The target is a protein from Actinomycetota that contains a pyridoxamine 5'-phosphate oxidase N-terminal domain. Its binding site spans helices, strands and loops, and mixes aromatic and aliphatic side chains with many arginines.

Target sequence: MPMTREEIDTFLAEARLCALATVDERGRPRVRPLWYLWRDGAFWFTTRLEARHTGRDLAVSPRVAVSVASEERPYRAVVAHGHPEVVGKNEELLLAISTRYGQAQGRTWTTQVMEEPDRVVLRMTPQTLISWDYGRDD

Starting minibinder, 69 residues long: HEPVLTLPQAQRIRAEFQAAIAGFQQELRDGIPGSKEPLTPDDRADIRGEIAEDRMMLAVVEADEALHF

Backbone model:
Amino acid sequence: MPMTREEIDTFLAEARLCALATVDERGRPRVRPLWYLWRDGAFWFTTRLEARHTGRDLAVSPRVAVSVASEERPYRAVVAHGHPEVVGKNEELLLAISTRYGQAQGRTWTTQVMEEPDRVVLRMTPQTLISWDYGRDD
Amino acid sequence: HEPVLTLPQAQRIRAEFQAAIAGFQQELRDGIPGSKEPLTPDDRADIRGEIAEDRMMLAVVEADEALHF
Repeated sequence: MPMTREEIDTFLAEARLCALATVDERGRPRVRPLWYLWRDGAFWFTTRLEARHTGRDLAVSPRVAVSVASEERPYRAVVAHGHPEVVGKNEELLLAISTRYGQAQGRTWTTQVMEEPDRVVLRMTPQTLISWDYGRDD
Repeated sequence: HEPVLTLPQAQRIRAEFQAAIAGFQQELRDGIPGSKEPLTPDDRADIRGEIAEDRMMLAVVEADEALHF
């Protein structure tokens, strides 16, 4: 059954990984795992714009897909499409993302990546959002 | 002080990053699956950057797990 907005918010608020799909300059798809934060009806990511395929792909083909699926029962999934916007380097957002995956170590990571000149935060408000919960029958 | 991930969550996240790293290492070795085009020097640098990022994110999860489990 499709999930309600409140169920989607609860599901995405748990510390999970997303799969981020991008398209390169030649139309080839790429997918990778990524930390995310779900806040204010948007996905928030971090990447390096110049040192990674992720940054290059976004510069030439800005539309992406995001998938988050449960790894435990009940099996649930959220798939979103959108157009990430560069927010710039923002320490508070980097902390908010990283500390979902480790409190002290996320803070240490954040301090380190603040020194990377091409480190940015991306925001993606979904243009489409699809969800399913396989654990709920009629 | 408190773990932010359960042990199963941490194990799953480690496996995901490990699989991604292995996939990128295979691309450096063999090229992109299904592509006839050789990797450019920029492609190789970008793939190494993907590996480096995944390793840093993996290290955060591993260090938090080691403190709490």

Every structure and every effect on binding described here comes from computation, not experiment. Each step alters the running best binder, and its substitutions carry forward only if they improve on it.

## Step 1: Glu37 and Met57

The variant with alanine in place of Glu37 and glutamine in place of Met57 is predicted to keep about the starting affinity. Ala37 gives up a salt bridge to target Arg26. Gln57, on the binder's second helix, stops touching target Leu34 but stays against Trp35 and hydrogen bonds to its backbone. Gains and losses may cancel.

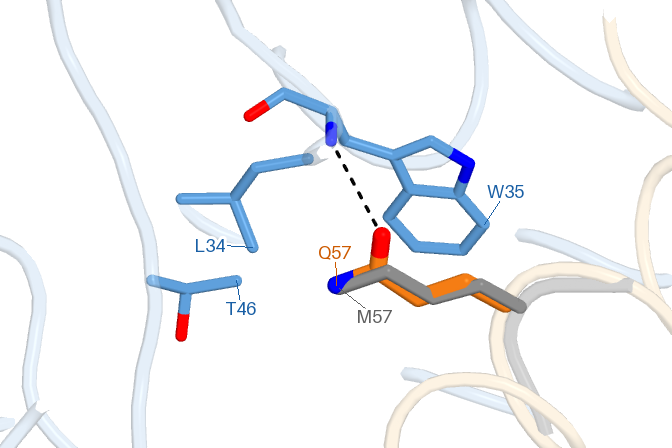
Glutamine in place of Met57 near target Leu34 and Trp35, with the old side chain gray, the new one orange and target residues blue. Throughout, dashed lines are the polar contacts of just the one model drawn; the text follows the consensus of the predictions, so the two can differ.

## Step 2: Ser35

Our calculations indicate that aspartate in place of Ser35 favors complex formation. The serine, in the loop between the binder's helices, only grazes target Arg28. Aspartate brings a negative charge and forms a salt bridge with it, the likely source of the gain. Binder Arg12 also pairs with target Glu72. Asp35 joins the running best.

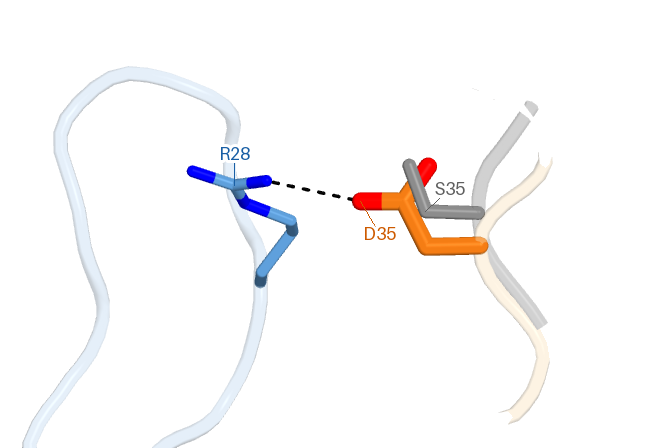
Aspartate in place of Ser35, beside target Arg28.

## Step 3: Glu16, Asp43 and Val61

Think of leucine in place of Glu16, glutamine in place of Asp43 and methionine in place of Val61 as a predicted downgrade to binding. Leu16 removes a negative charge near target Glu71 and trades contact with Leu17 for Pro33. Met61 reaches target Tyr101 as binder Val60 loses it, and Gln43 forfeits a salt bridge to target Arg28. No single substitution can be blamed.

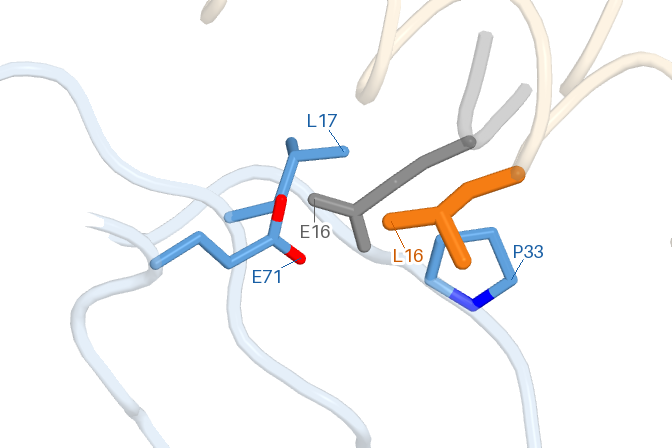
Leucine in place of Glu16, with target Leu17, Pro33 and Glu71.

## Step 4: Glu50

For aspartate in place of Glu50, the computed verdict is a roughly equivalent binder. The shorter acid loses a salt bridge to target Arg52 and hydrogen bonds to Thr54. It still bonds to the backbone of target His53 and adds a bond to that side chain, which may compensate. Glu50 stays.

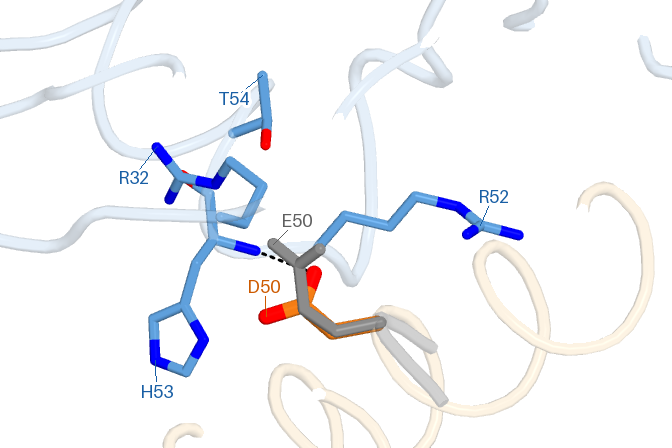
Aspartate in place of Glu50, with target Arg52, His53 and Thr54.

## Step 5: Arg12, Glu27 and Val61

The model says that valine in place of Arg12, tryptophan in place of Glu27 and tyrosine in place of Val61 greatly weaken the interface. In the running best, Arg12 pairs with target Glu71 and Glu72, and Glu27 with target Arg30. Removing both charges may matter, but the variant cannot be placed reliably, so its contacts are unknown.

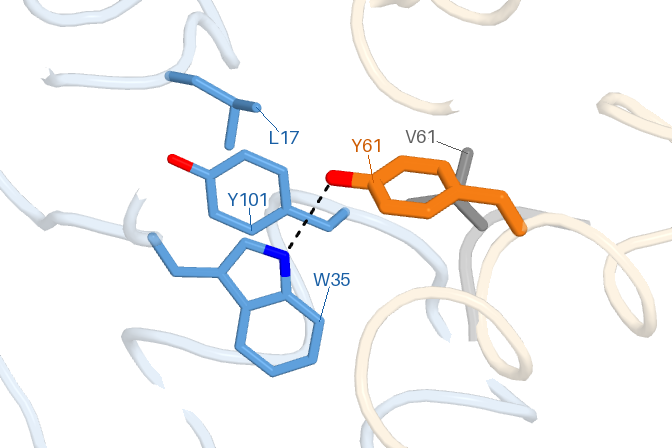
Tyrosine in place of Val61, with target Leu17, Trp35 and Tyr101.

## Step 6: Asp43 and Val60

The variant with proline in place of Asp43 and phenylalanine in place of Val60 is expected to lose much of its affinity. No dependable binding geometry emerges. Proline removes the charge that pairs with target Arg28 and may distort the second helix. Phenylalanine may be too large for valine's niche among target Trp35, Tyr101, Gln105 and Trp109.

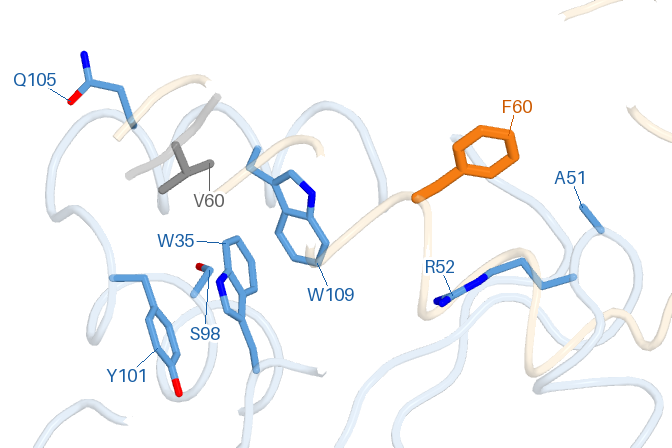
Phenylalanine in place of Val60, overlaid on the earlier design's pose near target Trp35, Tyr101, Gln105 and Trp109.

## Step 7: Leu5, Phe17 and Glu50

Our calculations indicate that tyrosine in place of Leu5, glutamine in place of Phe17 and tryptophan in place of Glu50 disfavor complex formation. Tyr5 adds a hydrogen bond to the target backbone, but Gln17 loses the phenyl ring's contacts with target Pro33 and Trp35. Trp50 lies against target arginines without glutamate's salt bridge or hydrogen bonds. These losses plausibly outweigh the gain.

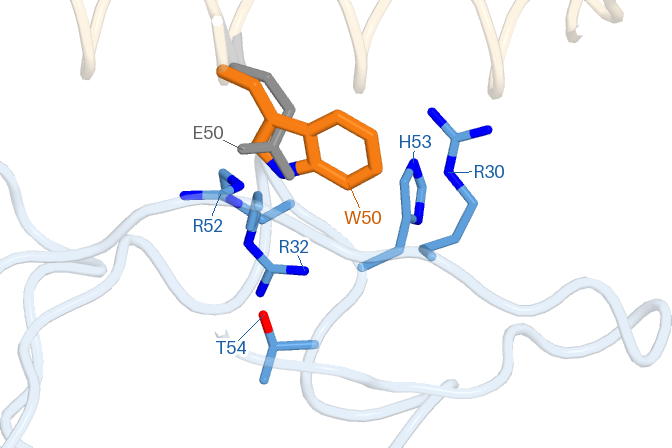
Tryptophan in place of Glu50, with target Arg30, Arg32 and Arg52.

## Step 8: Phe17 and Val61

Think of tyrosine in place of Phe17 and phenylalanine in place of Val61 as a large downgrade to predicted binding. Tyr17 keeps the same neighbors, and Phe61 only brushes target Tyr101, so local contacts do not explain the drop. Elsewhere, salt bridges to target Glu72 and Arg26 disappear, perhaps because added bulk shifts the binder.

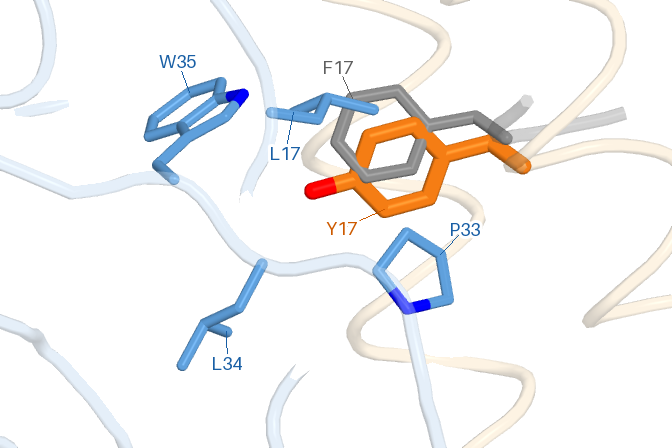
Tyrosine in place of Phe17, with target Leu17, Pro33 and Trp35.

## Step 9: Glu16

For glutamine in place of Glu16, the computed verdict is a binder on a par with the running best. The amide keeps contact with target Leu17 and removes a like charge near Glu71. That relief alone appears insufficient, and the substitution is set aside.

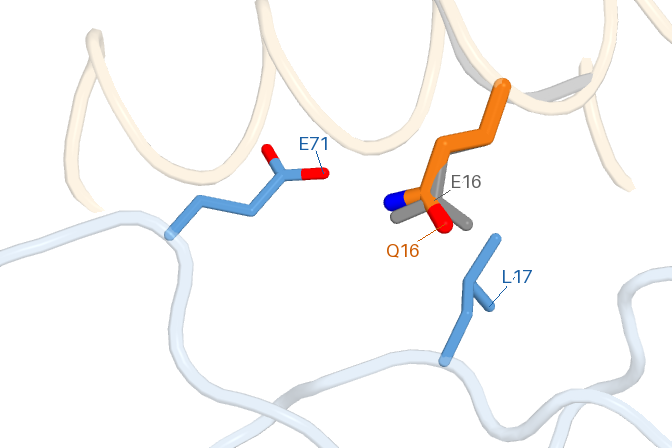
Glutamine in place of Glu16, with target Leu17 and Glu71.

## Step 10: Leu5, Glu37 and Ala45

The model says that phenylalanine in place of Leu5, arginine in place of Glu37 and leucine in place of Ala45 leave the interface about as strong. Phe5 keeps hydrophobic contact with target Tyr101 and adds Ala15, while Leu45 hardly meets the target. Arg37 turns a salt bridge with target Arg26 into a meeting of like charges, suggesting that this bridge is dispensable.

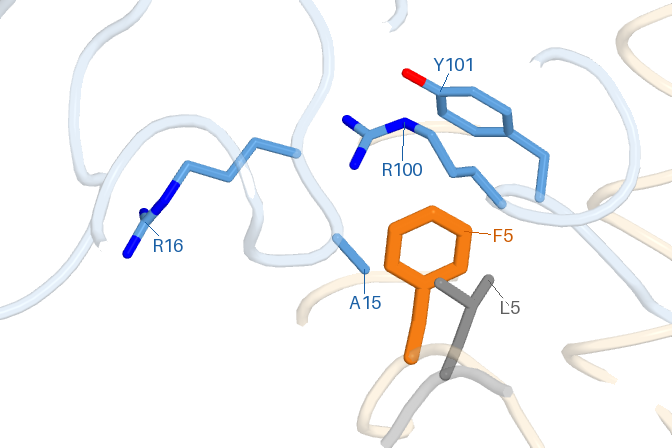
Phenylalanine in place of Leu5, with target Ala15 and Tyr101.

## Step 11: Gln9 and Glu16

The variant with asparagine in place of Gln9 and glutamine in place of Glu16 is predicted to gain affinity. On the first helix, Gln9 only skims target Glu14 and Ala15, whereas the shorter Asn9 hydrogen bonds to Glu14 and the Ala15 backbone. Binder Val4 gains a backbone bond to Ala15 too. Since Gln16 alone is neutral, the gain points to Asn9, by itself or in combination. Both carry forward.

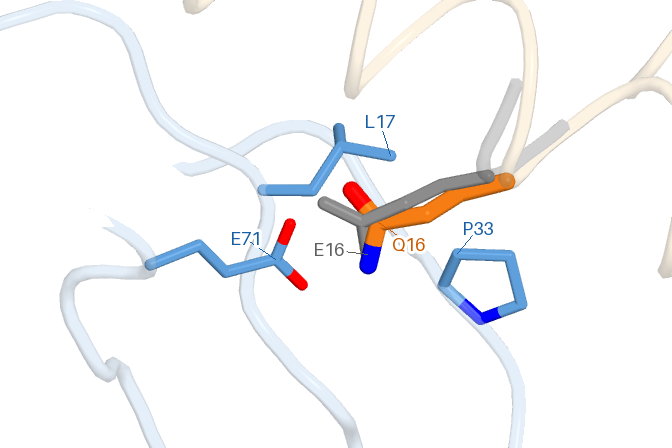
Glutamine in place of Glu16, with target Leu17, Pro33 and Glu71.

## Step 12: Leu5 and Ile32

Our calculations indicate that glutamine in place of Leu5 and glutamate in place of Ile32 strongly disfavor complex formation. Neither new residue holds a stable contact. Ile32 has little to lose, but Leu5 rests on target Ala15 and Tyr101, and nearby binder Val4 and Asn9 also lose hydrogen bonds. A polar residue at position 5 may loosen the whole N-terminal segment, though this pair does not isolate it.

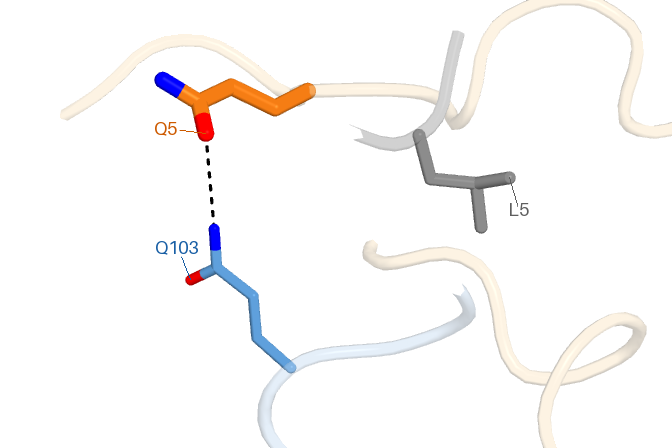
Glutamine in place of Leu5 near target Gln103, with the old binder overlaid on the new pose.

## Step 13: Asp43 and Asp46

Think of alanine in place of Asp43 and asparagine in place of Asp46 as about neutral for predicted binding. Both salt bridges to target Arg56 vanish, but Asn46 hydrogen bonds to that arginine and to the backbone of target Ala51. Neutral hydrogen bonds seem able to stand in for charge here.

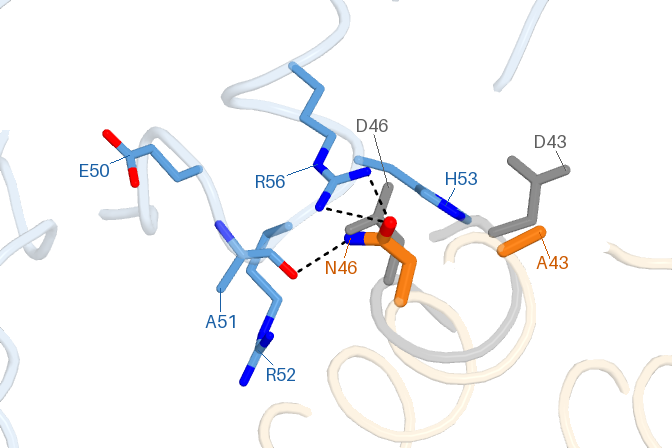
Asparagine in place of Asp46 and alanine in place of Asp43, with target Ala51, His53 and Arg56.

## Step 14: Gly49 and Glu53

For arginine in place of Gly49 and tyrosine in place of Glu53, the computed verdict is a severely impaired binder. Arg49 sets a positive charge beside target Arg48. Tyr53 hydrogen bonds to target Glu116 but surrenders salt bridges to Arg52 and Arg119. Both substitutions make the binder less negative, which probably suits this basic patch poorly.

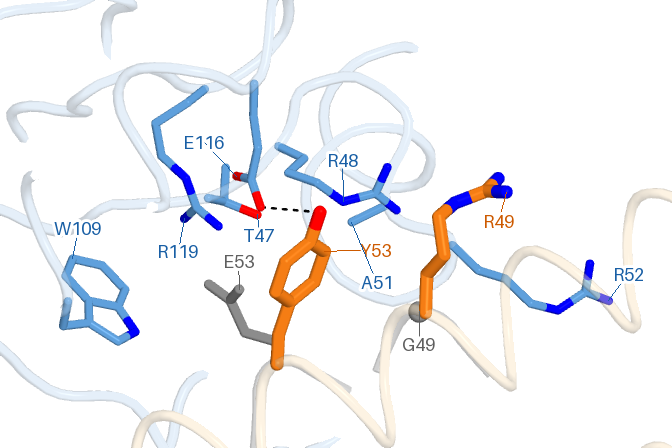
Tyrosine in place of Glu53 and arginine in place of Gly49, with target Arg48, Arg52, Glu116 and Arg119.

## Step 15: Glu50

The model says that alanine in place of Glu50 weakens the interface. A methyl group can neither pair with target Arg52 nor accept hydrogen bonds from the His53 and Thr54 backbone. Binder Glu53 loses its bridge to Arg52 as well, and new hydrogen bonds from binder Asp46 apparently fall short. Together with step 4, this suggests that the carboxylate matters more than side-chain length.

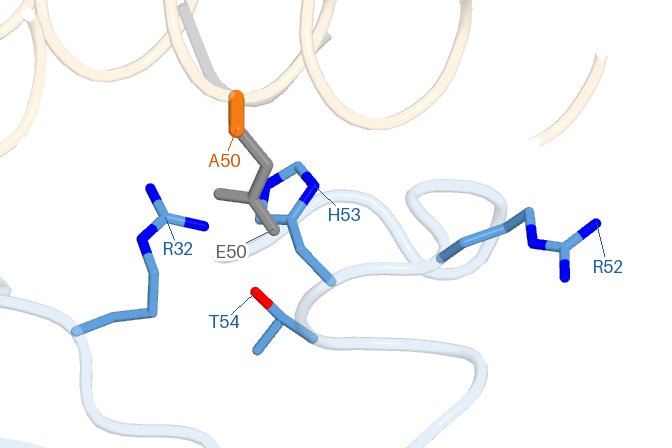
Alanine in place of Glu50, with target Arg52, His53 and Thr54.

## Step 16: Ile13, Glu50 and Asp54

The variant with methionine in place of Ile13, aspartate in place of Glu50 and threonine in place of Asp54 is expected to gain affinity. The longer, flexible Met13 retains target Arg16, Leu17 and Tyr101 and also reaches Ala15. Asp50 keeps the bridge to target Arg52 without the backbone bonds, and Thr54 makes no lasting contact. Binder His1 gains a hydrogen bond to target Arg107. The credit cannot be divided, and all three substitutions carry forward.

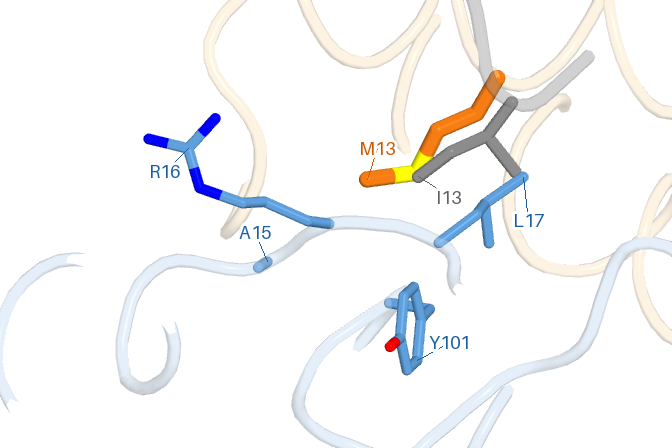
Methionine in place of Ile13, with target Ala15, Arg16, Leu17 and Tyr101.

## Step 17: His1 and Met13

Our calculations indicate that isoleucine in place of His1 and tyrosine in place of Met13 strongly disfavor complex formation. Ile1 loses the bond to target Arg107. Tyr13 keeps methionine's neighbors and even bonds to the backbone of target Ala15. Its rigid ring may fit less well, but the contacts hardly account for so large a drop.

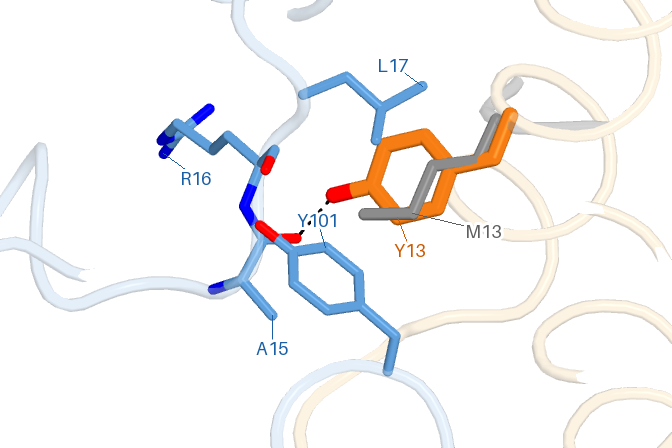
Tyrosine in place of Met13, with target Ala15, Arg16, Leu17 and Tyr101.

## Step 18: Phe17, Ile32 and Glu37

Think of isoleucine in place of Phe17, proline in place of Ile32 and asparagine in place of Glu37 as a predicted downgrade. The smaller Ile17 touches target Leu17 but no longer Pro33. Pro32 and Asn37 let go of target Arg28 and Arg26, and binder Asp35 loses its bridge to Arg28. Poorer packing, a reshaped loop or both could be responsible.

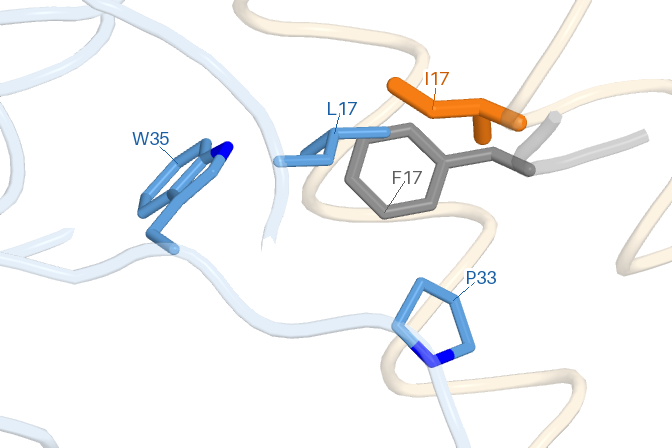
Isoleucine in place of Phe17, with target Leu17, Pro33 and Trp35.

## What the target wants

The best design overall comes from step 16. It carries Asn9, Met13, Gln16, Asp35, Asp50 and Thr54, has a confidently modelled interface, and is predicted to bind far better than the start.

Final sequence: HEPVLTLPNAQRMRAQFQAAIAGFQQELRDGIPGDKEPLTPDDRADIRGDIAETRMMLAVVEADEALHF

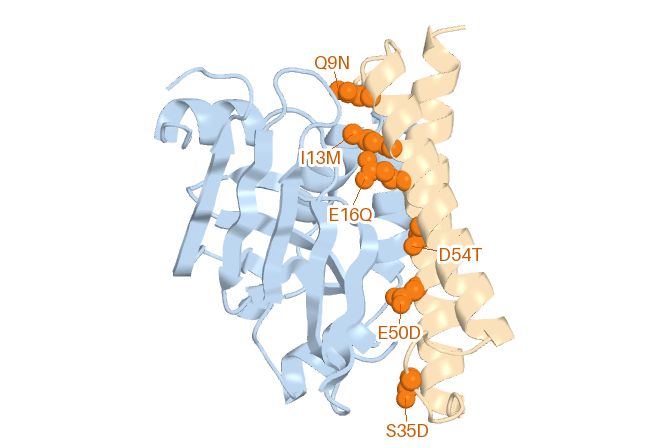
The final complex, with the target pale blue, the binder pale orange and side chains that differ from the start as orange spheres.

The predictions favor well-fitted hydrophobic side chains over the target's nonpolar surface: binder Leu5 and Met13 against target Tyr101, Phe17 against target Leu17 and Pro33, and Val60 among target Trp35, Tyr101 and Trp109. Beside this patch, they favor a short amide at binder position 9.

They also favor acids facing the target's arginines, notably binder Asp35 toward Arg26 and Arg28, either acid at position 50 toward Arg52, and Glu53 toward Arg52 and Arg119. The charges at binder positions 37, 43 and 46 appear more negotiable.

The predictions argue against removing the acid at binder position 50. Less certainly, because these substitutions come in groups, they disfavor glutamine at 5, replacing Phe17, aromatic rings at 13, 53, 60 or 61, arginine at 49, and proline at 32 or 43.